# Substitutions in a three-helix minibinder against a bacterial transcriptional activator domain

A lone histidine stands out on the surface this binder is meant to cover. Around it, the target offers leucines, valines, alanines and an isoleucine, with a crowd of arginines along the edges. The target is a bacterial transcriptional activator domain-containing protein from Streptomyces, and the binder is a 68-residue minibinder.

Target sequence: MRTDTTPDAPAPRAARRLGARRWLAGVQLLDAVRPLLRPHRRPAPVRPSRPDQLRALVAVLDEAVAAQTPADWAVAACGEPGPVSRGTARDCGQQSIALHRLRARLEDLGTTDPDLVAAQARAARLLAYDLWMLRASMNLAFTVRPVDRTEAARLHLNGLGRPADDLRRLRDSLRAELQDP

Starting design: MSLREQLFEKAYNKLKKVLNLSEETIEEIAYIIVIIVLIEDGGKPIEEMKKAIEEFVELVKEAYEEEQ

Co-folded model of the target and the binder:
């Protein structure tokens, strides 16, 4: 029987833990990229109704808005004066992966109704701003040469900012429509 | 070139040889690979991180072939 436990042993088990982490990293990679690997989106067997399309879009946006909170903290932490700790850098990378997964899911939706297509496109642009902020944070967090960290780059890292609020407002608007057809 | 840019170039060039996808899509996959390598192997010599990139590219290649 294979039990899933975190290794807590000395150096030799740390090497085995690195192997276990690499396997888990591979799973995370595939979750984020597999929708992008399809040469053509498989058409849905049945064209979803508008209420089903709205429900699916809101579900993704709910998760995206929830993910913006820890992403906002990670960006702000990378912008604080001084070196970015390894823990902060790792957290920033994990939030970036989480948002990439959500962007992939958003793009994978079978949205066809014109106003929902427009909403999806707006949501994608707002997520792109979130990802841009996380990319800037990653550049600071993983800079090999200290001189590459500049005060100007740090000053831009004050959280996710207005685009995150706009995504939440868009989600709220669509959710209200879902609740009051 | 920054560390991130060197790793990205490596990942992108490797992926472009094995994926028949748009340039934009390959760039996105390359960036995701680089993020994962930096999380798992950050702080190690750049040549070790480049080897990790090759391992993840092979994983993506296998998944791509399964989708075909």
């Amino acid at each position: 029987m294979r039990t899933d436990t975190t290794p807590d042993a000395p150096a030799p088990r740390a090497a085995r833990r690195l192997g276990a982490r690499r396997w888990l990293a591979g799973v995370q990679l595939l979750d984020a990229v597999r929708p992008l690997l399809r040469p053509h989106r498989r058409p849905a067997p049945v064209r979803p109704s508008r209420p089903d399309q709205l429900r699916a879009l809101v579900a993704v946006l709910d998760e995206a808005v929830a993910a913006q909170t820890p992403a906002d903290w990670a960006v702000a932490a990378c912008g604080e004066p001084g070196p970015v700790s390894r823990g902060t850098a790792r957290d920033c990378g994990q939030q970036s992966i989480a948002l990439h997964r959500l962007r992939a899911r958003l793009e994978d939706l079978g949205t066809t109704d014109p106003d929902l297509v427009a909403a999806q496109a707006r949501a994608a642009r707002l997520l792109a701003y979130d990802l841009w902020m996380l990319r800037a944070s990653m550049n600071l967090a993983f800079t090999v040469r200290p001189v590459d960290r500049t005060e100007a780059a740090r000053l831009h890292l004050n959280g996710l900012g207005r685009p995150a609020d706009d995504l939440r407002r868009l989600r709220d608007s669509l959710r209200a429509e879902l609740q009051d057809p | 070139m920054s560390l991130r840019e060197q790793l990205f170039e490596k990942a992108y060039n490797k992926l472009k040889k094995v994926l028949n996808l748009s340039e934009e899509t390959i760039e996105e996959i390359a960036y995701i690979i680089v993020i994962i390598v930096l999380i798992e192997d950050g702080g190690k010599p750049i040549e070790e991180m480049k080897k990790a990139i090759e391992e993840f590219v092979e994983l993506v290649k296998e998944a791509y072939e399964e989708e075909q």

The histidine is the target's H100. In the starting design, helix 2 of the binder runs across the middle of the site: I32 packs against the target's A32, V33 and H100, and I35 reaches G93, I97 and M138. Helix 3 covers the target's A25, L29, L30 and L37, while binder acids D41, E55 and E67 pair with target arginines. Helix 1 adds R4, near the target's R135 and N139.

No laboratory measurement supports anything said here about binding; the structures and the outcomes alike are computed. Each candidate below changes the best design so far, and the reader can try to guess each result before reading on.

1. The first candidate carries E40M. E40 lies on helix 2, where it packs against the target's A25. Our model estimates that E40M diminishes binding, by a plain margin, so E40 stays. In the new pose M40 leans on the target's R22 instead of A25, and the binder's E67 gains packing on the target's R34. A likely reason is charge: methionine gives up a negative side chain in a neighborhood rich in arginine.

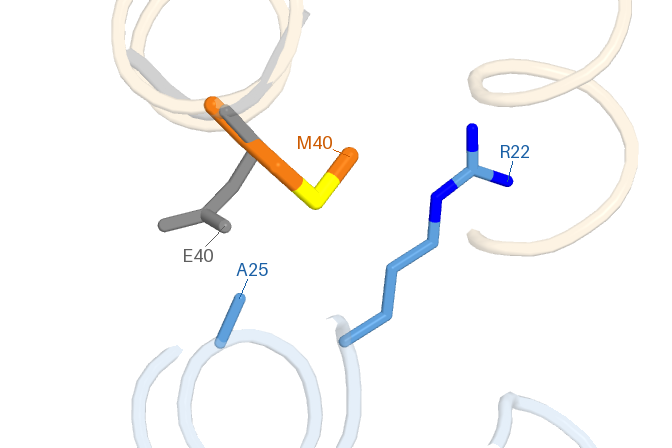
E40M on the binder, with the old side chain in gray, the new one in orange and the target's R22 and A25 in blue. Here and below, any dashes link polar atoms that lie close in one sampled model; the text follows the consensus of the predictions, so the two can differ.

2. The next candidate combines I32R/E40R/F56L. On helix 2, I32 packs against the target's A32, V33 and H100, and E40 against A25; on helix 3, F56 touches A25 and L29. Shown here is the binder carrying all three substitutions, which is predicted to fall far behind the best design so far in binding the target. None is kept. The model offers no trustworthy pose, so the new contacts cannot be read. Two added positive charges, one in a greasy patch and one near arginines, may be to blame, but the three effects cannot be separated.

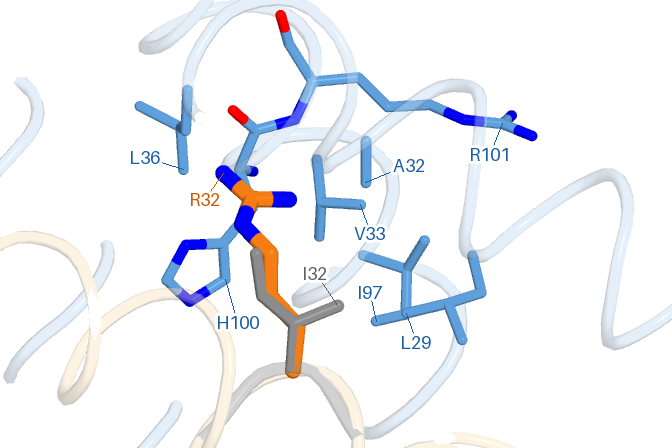
I32R on the binder, near the target's A32, V33, I97 and H100.

3. A change is made to the binder: I35H. I35 sits mid-helix 2 and packs against the target's G93, I97 and M138. The predicted outcome for binding is a steep decline, and isoleucine is retained. No dependable placement of H35 emerges. The inference is that a more polar ring suits this largely nonpolar spot poorly.

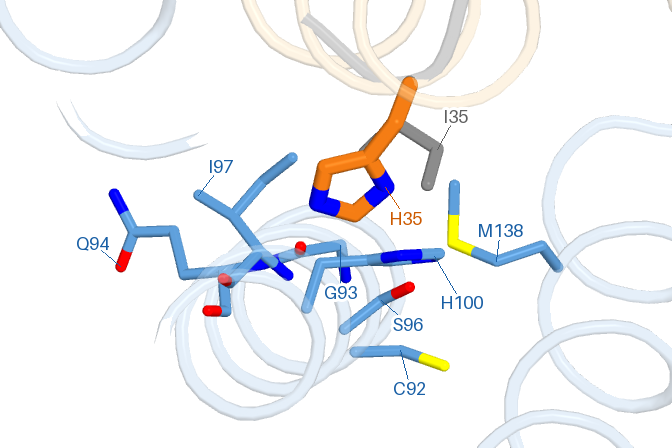
I35H on the binder, near the target's G93, I97, H100 and M138.

4. The same position is tried again with I35N, which replaces the same isoleucine and its contacts with G93, I97 and M138 on the target. Our model estimates that I35N greatly diminishes binding, and the best design so far is unchanged. Again the pose is too uncertain to interpret. Asparagine is smaller and polar, so it probably cannot replace the greasy packing that isoleucine supplied.

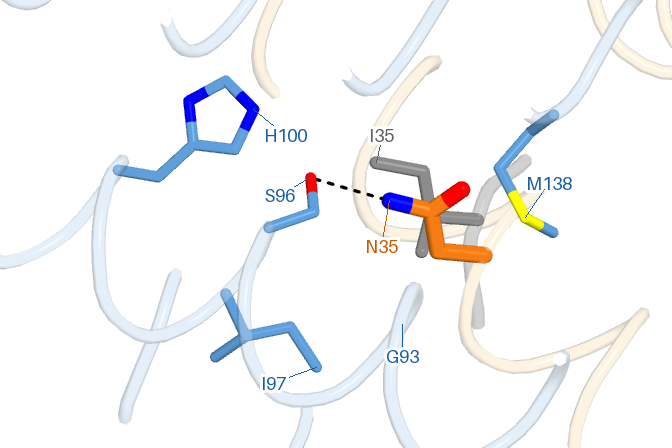
I35N on the binder, near the target's G93, I97 and M138.

5. This candidate carries I33V/I39Y/E55R. On helix 2, I33 packs against the target's L29, while I39 packs on R90, G93 and Q94 and its backbone hydrogen-bonds to R90. On helix 3, E55 forms a salt bridge with the target's R22. Shown here is the binder with these three substitutions, which is predicted to underperform the best design so far by a wide margin. All three are dropped. The modelled interface is not reliable enough to show what replaces the old contacts. Turning E55 into arginine would set like charges near each other, a plausible cost, though the other two changes may matter as much.

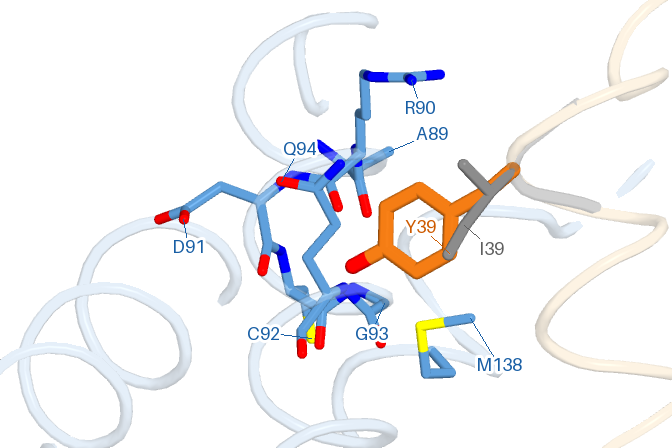
I39Y on the binder, near the target's R90, G93 and Q94.

6. A change is made to the binder: L21I/I36W/Y64M. L21, in the loop before helix 2, and Y64, on helix 3, both pack against the target's L37. I36, on helix 2, packs against L29 and I97. The predicted outcome for binding is a large decline, and the original residues remain. The model does not settle on a usable arrangement. Tryptophan is much bulkier than isoleucine and may not fit where I36 sat, but no single substitution can be singled out.

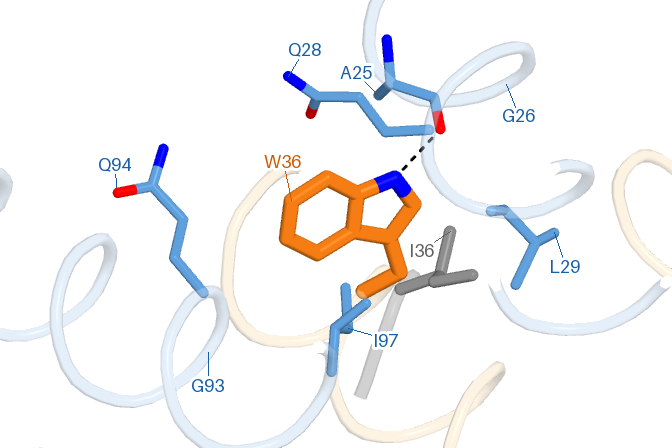
I36W on the binder, near the target's L29, G93 and I97.

7. The next candidate is I39Y/D41S/E67R. I39 packs on the target's R90, G93 and Q94, with its backbone hydrogen-bonded to R90. D41, near the end of helix 2, forms a salt bridge with R22, and E67, near the end of helix 3, forms salt bridges with R34 and R38 and packs on L37. Our model estimates that I39Y/D41S/E67R sharply diminishes binding, so none is carried forward. The new contacts are unresolved. Two acids that paired with target arginines are gone, one replaced by another arginine, and that loss of charge matching probably contributes.

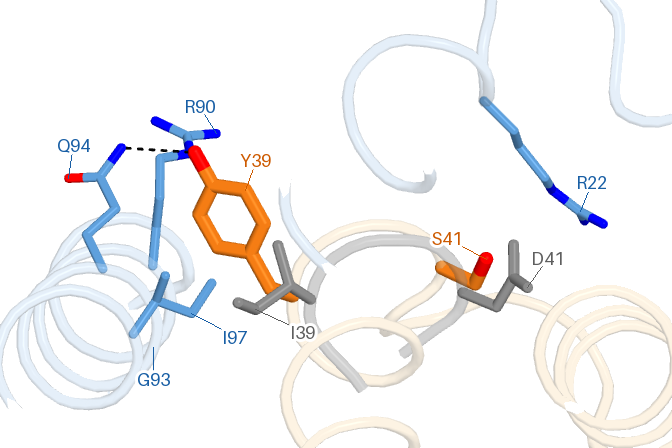
I39Y and D41S on the binder, near the target's R22, R90, G93 and Q94.

8. Here the candidate carries I35L/L59F/A63I. I35 packs against the target's G93, I97 and M138. On helix 3, L59 packs on G26 and L30, and A63 only grazes L30, R34 and L37. Shown here is the binder with all three substitutions, predicted to bind the target far less well than the best design so far, which therefore stands. No firm pose supports a contact-by-contact account. Phenylalanine and isoleucine both add bulk on helix 3, which may crowd the interface, but I35L could also be responsible.

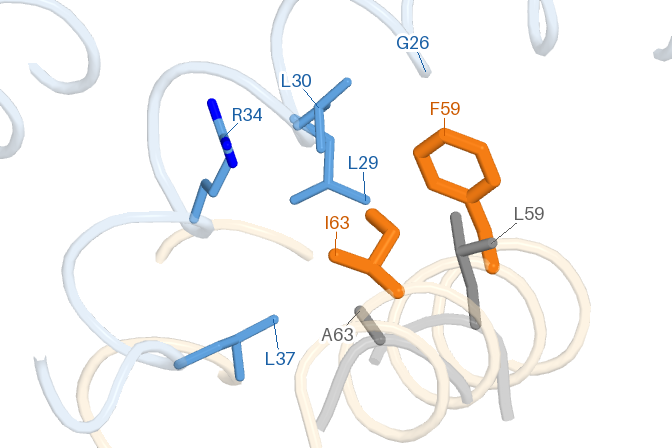
L59F and A63I on the binder, near the target's G26, L30, R34 and L37.

9. A change is made to the binder: T25L/I35H/E67Q. T25, on helix 2, lightly meets the target's L36; I35 packs on G93, I97 and M138; E67 pairs with R34 and R38 and packs on L37. The predicted outcome for binding is a severe decline, and all three substitutions are set aside. The pose is again uncertain. I35H alone gave a similarly large predicted loss, so it could account for this one; what T25L and E67Q add stays hidden.

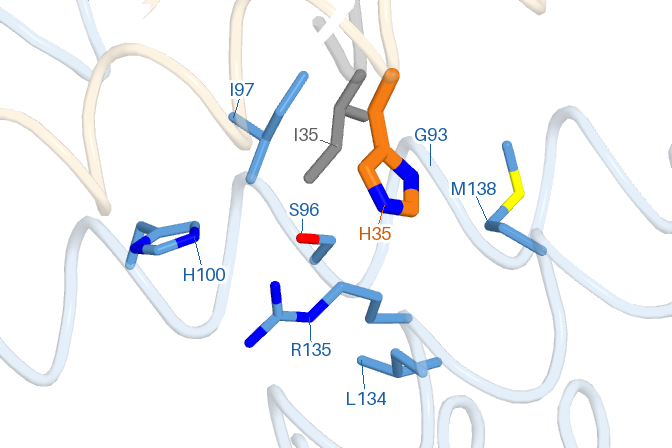
I35H on the binder, near the target's G93, I97, H100 and M138.

10. This candidate changes helix 1 with R4Q. R4 packs on the target's N139 and hydrogen-bonds to it, but also lies close to R135, another positive charge. Our model estimates that R4Q strongly boosts binding, and Q4 is carried forward. Q4 itself makes only light contact with R135, M138 and N139. Elsewhere, the binder's E28 gains packing and a hydrogen bond with H100, and I36 gains packing on Q28. Relief from the like charge at R135 is the simplest explanation.

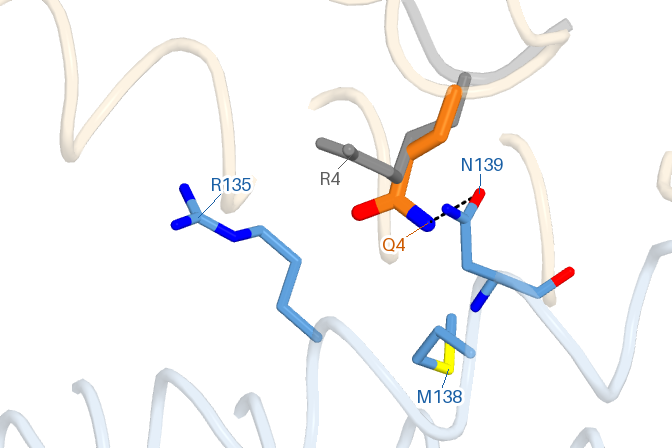
R4Q on the binder, near the target's R135, M138 and N139.

11. With Q4 in place, the next candidate is I32T. I32 still packs against the target's A32, V33 and H100. Shown here is the binder carrying I32T, which is predicted to underperform the best design so far by a large margin, so I32 remains. T32 now packs on L29, V33 and I97. The binder's E40 gains a salt bridge with R90, yet E28 loses its hydrogen bond to H100, Y31 its packing on R135, and I36 its packing on Q28. Threonine's smaller, more polar side chain probably fills this greasy spot less well.

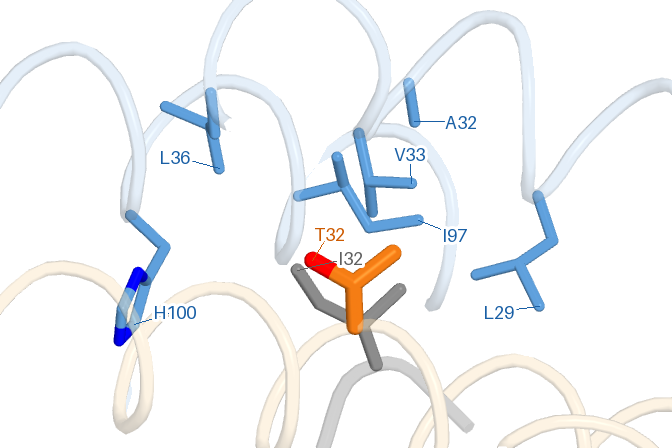
I32T on the binder, near the target's L29, V33, I97 and H100.

12. A change is made to the binder: I32S, at the same place on helix 2 and with the same contacts to A32, V33 and H100 at stake. The predicted outcome for binding is a marked decline, and isoleucine stays. This time the model cannot place the interface with confidence. Serine is smaller still and polar, which fits the same inference as for threonine.

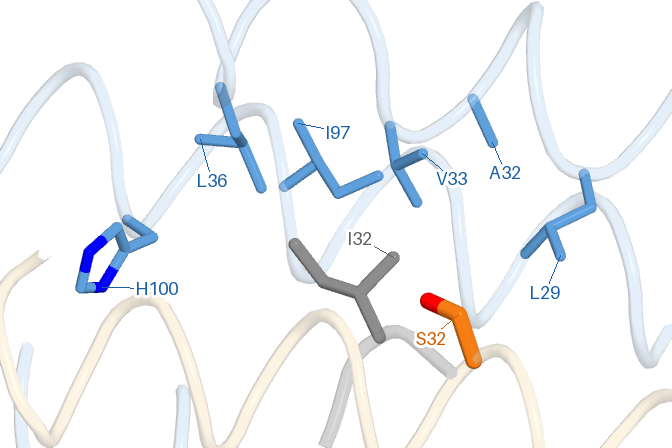
I32S on the binder, near the target's A32, V33 and H100.

13. The next candidate carries Q6K/E28R/Y31Q. Q6, on helix 1, has no lasting contact with the target. On helix 2, E28 packs on L36 and H100 and hydrogen-bonds to H100, while Y31 packs on R135 and hydrogen-bonds to it. Our model estimates that Q6K/E28R/Y31Q boosts binding by a plain margin, and all three are carried forward. R28 packs on L36 and R103 and forms a salt bridge with the target's E107, despite the like charge of R103 nearby. Q31 makes only slight contact with H100 and R135, K6 still has no lasting contact, and L59 loses packing on A15. The new pairing with E107 may help, but the three substitutions were not tested apart.

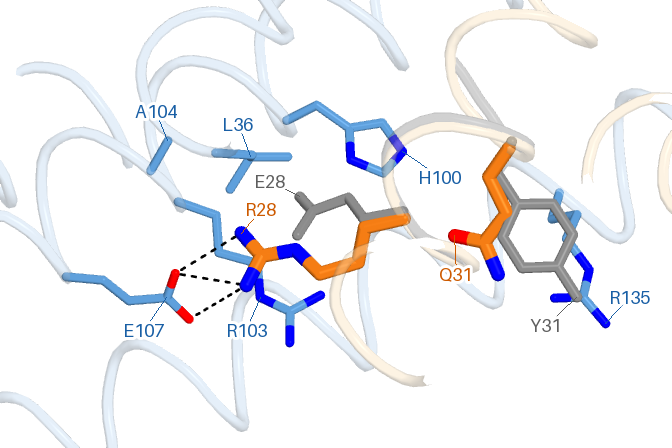
E28R and Y31Q on the binder, near the target's L36, H100, R103, E107 and R135.

14. The next candidate is Y64F, on helix 3, where Y64 packs against the target's L37. Shown here is the binder carrying Y64F, which is predicted to roughly match the best design so far in binding the target. With no gain, Y64 is kept. F64 packs on L37 just as tyrosine did. The aromatic ring is preserved, and the hydroxyl it loses had no recorded contact with the target.

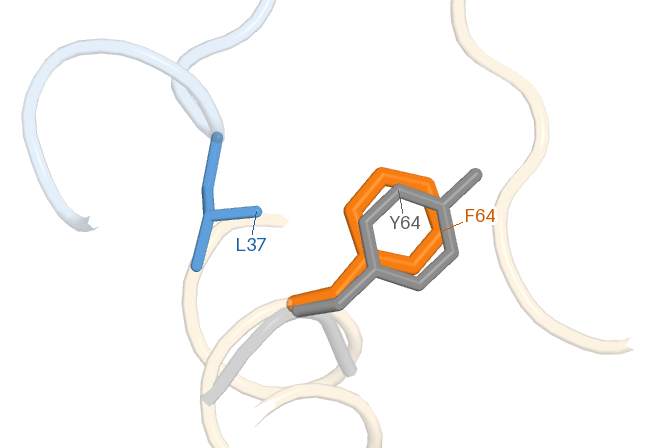
Y64F on the binder, near the target's L37.

15. A change is made to the binder: L21P/R28G/L59Q. L21 packs on the target's L37; R28 packs on L36 and R103 and pairs with E107; L59 packs on G26 and L30. The predicted outcome for binding is a very large decline, and none is adopted. P21 has no lasting contact, G28 merely brushes H100, and Q59 only skims G26 and L30. The binder's E24 also loses a salt bridge with R103, and I39 its packing on Q94. New contacts, from F56 to G26 and from the backbone of I39 to R86, do not appear to compensate. Lost side-chain packing and charge pairing fit the result, without showing which substitution costs most.

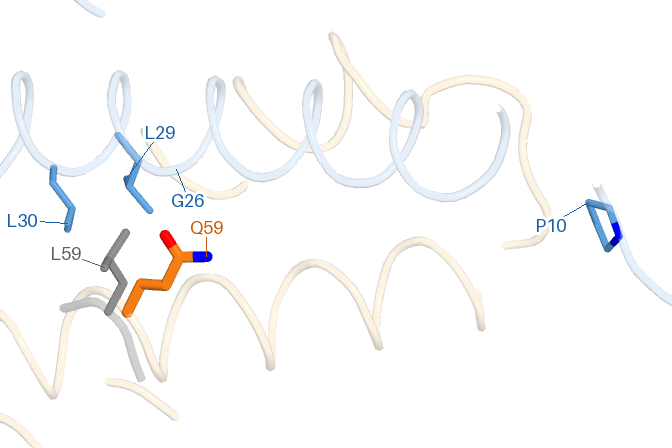
L59Q on the binder, near the target's G26, L29 and L30.

16. This candidate carries F56A/E67Q/Q68N, all toward the end of the binder. F56 packs on the target's A25 and L29, E67 forms a salt bridge with R38, and Q68 packs on P39. Our model estimates that F56A/E67Q/Q68N does not appreciably change binding, so the earlier residues stay. All three new side chains make only light contact: A56 with L29, Q67 with R34, L37 and R38, and N68 with L37 and P39. I33 loses packing on L29, and L59 on G26 and L30, while E40 gains a salt bridge with R21. That new charge pairing may offset some of the losses, but the contacts alone do not explain so even a result.

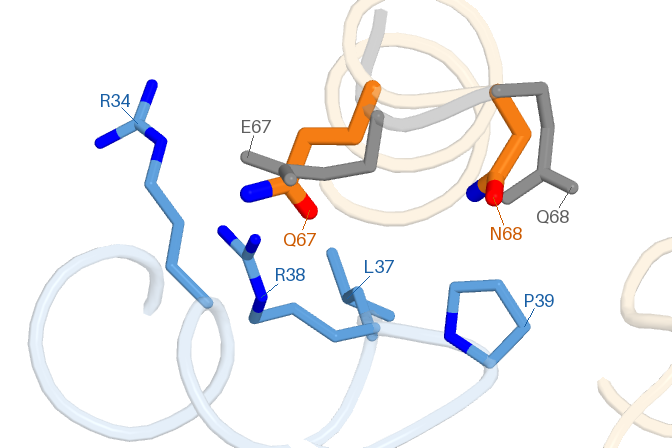
E67Q and Q68N on the binder, near the target's R34, L37, R38 and P39.

17. The next candidate is F56Y, on helix 3, where F56 packs on the target's A25 and L29. Shown here is the binder carrying F56Y, which is predicted to perform about as well as the best design so far. F56 is retained. Y56 keeps its contact with L29 and exchanges A25 for L18, while E67 loses its salt bridge with R38. Keeping an aromatic ring probably preserves much of the packing.

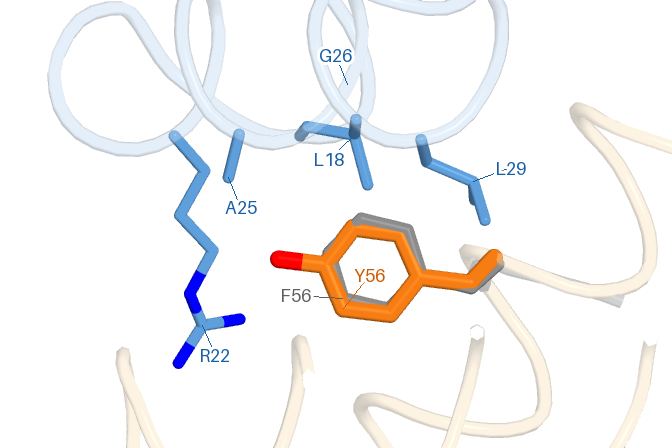
F56Y on the binder, near the target's L18, A25 and L29.

18. A change is made to the binder: L3I/Q4G/L59H. On helix 1, L3 grazes the target's F142, while Q4 packs on N139 and hydrogen-bonds to N139 and to the backbone of R135. On helix 3, L59 packs on G26 and L30. The predicted outcome for binding is essentially no change, and these substitutions are not kept. I3 packs on T143, G4 only lightly meets N139 and T143, and H59 packs on L18. E40 gains a salt bridge with R21, and A63 gains packing on L30. These gains may balance the lost hydrogen bonds, though the separate effects are unknown.

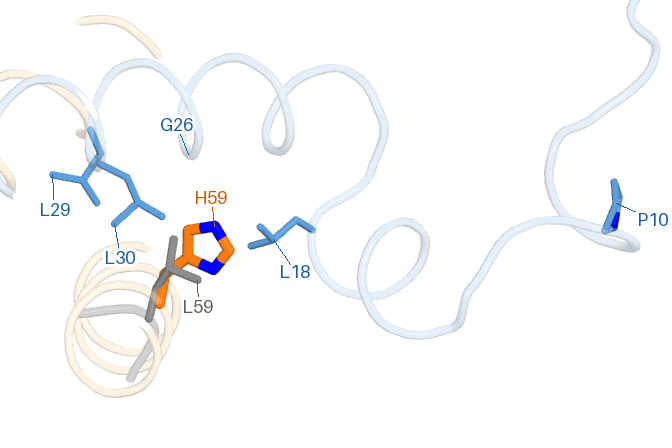
L59H on the binder, near the target's L18, G26, L29 and L30.

The overall best is therefore the candidate carrying R4Q/Q6K/E28R/Y31Q, predicted to bind far better than the starting design.

Final design: MSLQEKLFEKAYNKLKKVLNLSEETIERIAQIIVIIVLIEDGGKPIEEMKKAIEEFVELVKEAYEEEQ

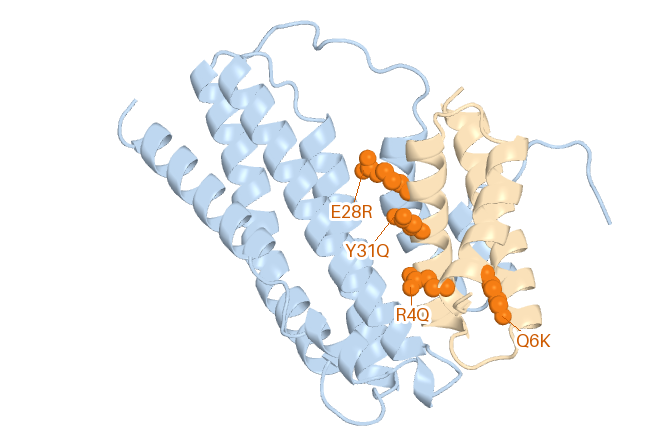
The whole final complex, with the target in pale blue, the binder in pale orange and the side chains that differ from the start as orange spheres.

What does this target want from a binder? Above all, the predictions favor a greasy middle to helix 2. Isoleucine at binder position 32 meets the target's A32, V33 and H100, and smaller, polar threonine or serine is predicted to cost a great deal there. Isoleucine at position 35 meets G93, S96, I97 and M138, and histidine or asparagine alone is predicted to be just as costly. Leucine at 35 was tried only alongside other changes, so it remains an open question.

Charge is the second lesson. Near the target's R135, the predictions favor a neutral residue at binder position 4 over arginine. Glutamine gives the clear gain; glycine, seen only in a combination, leaves its own effect uncertain. Around the target's other arginines, acids are a sensible default: E40 is predicted to be better than methionine, and D41 pairs with R22. E67 pairs with R38, but glutamine there appeared once in a combination with no predicted loss, so that acid may not be essential. Positive charge is not ruled out everywhere, since R28 can pair with E107, although its benefit was never isolated.

Helix 3 seems more forgiving in places. An aromatic ring at position 64 suits L37, with or without the hydroxyl, and position 56 accepts phenylalanine or tyrosine about equally. Position 59 gave mixed results in combinations, so no firm rule follows. The predictions favor avoiding polar replacements at 32 and 35 and a positive charge beside R135, and testing combined changes one by one before trusting any of them.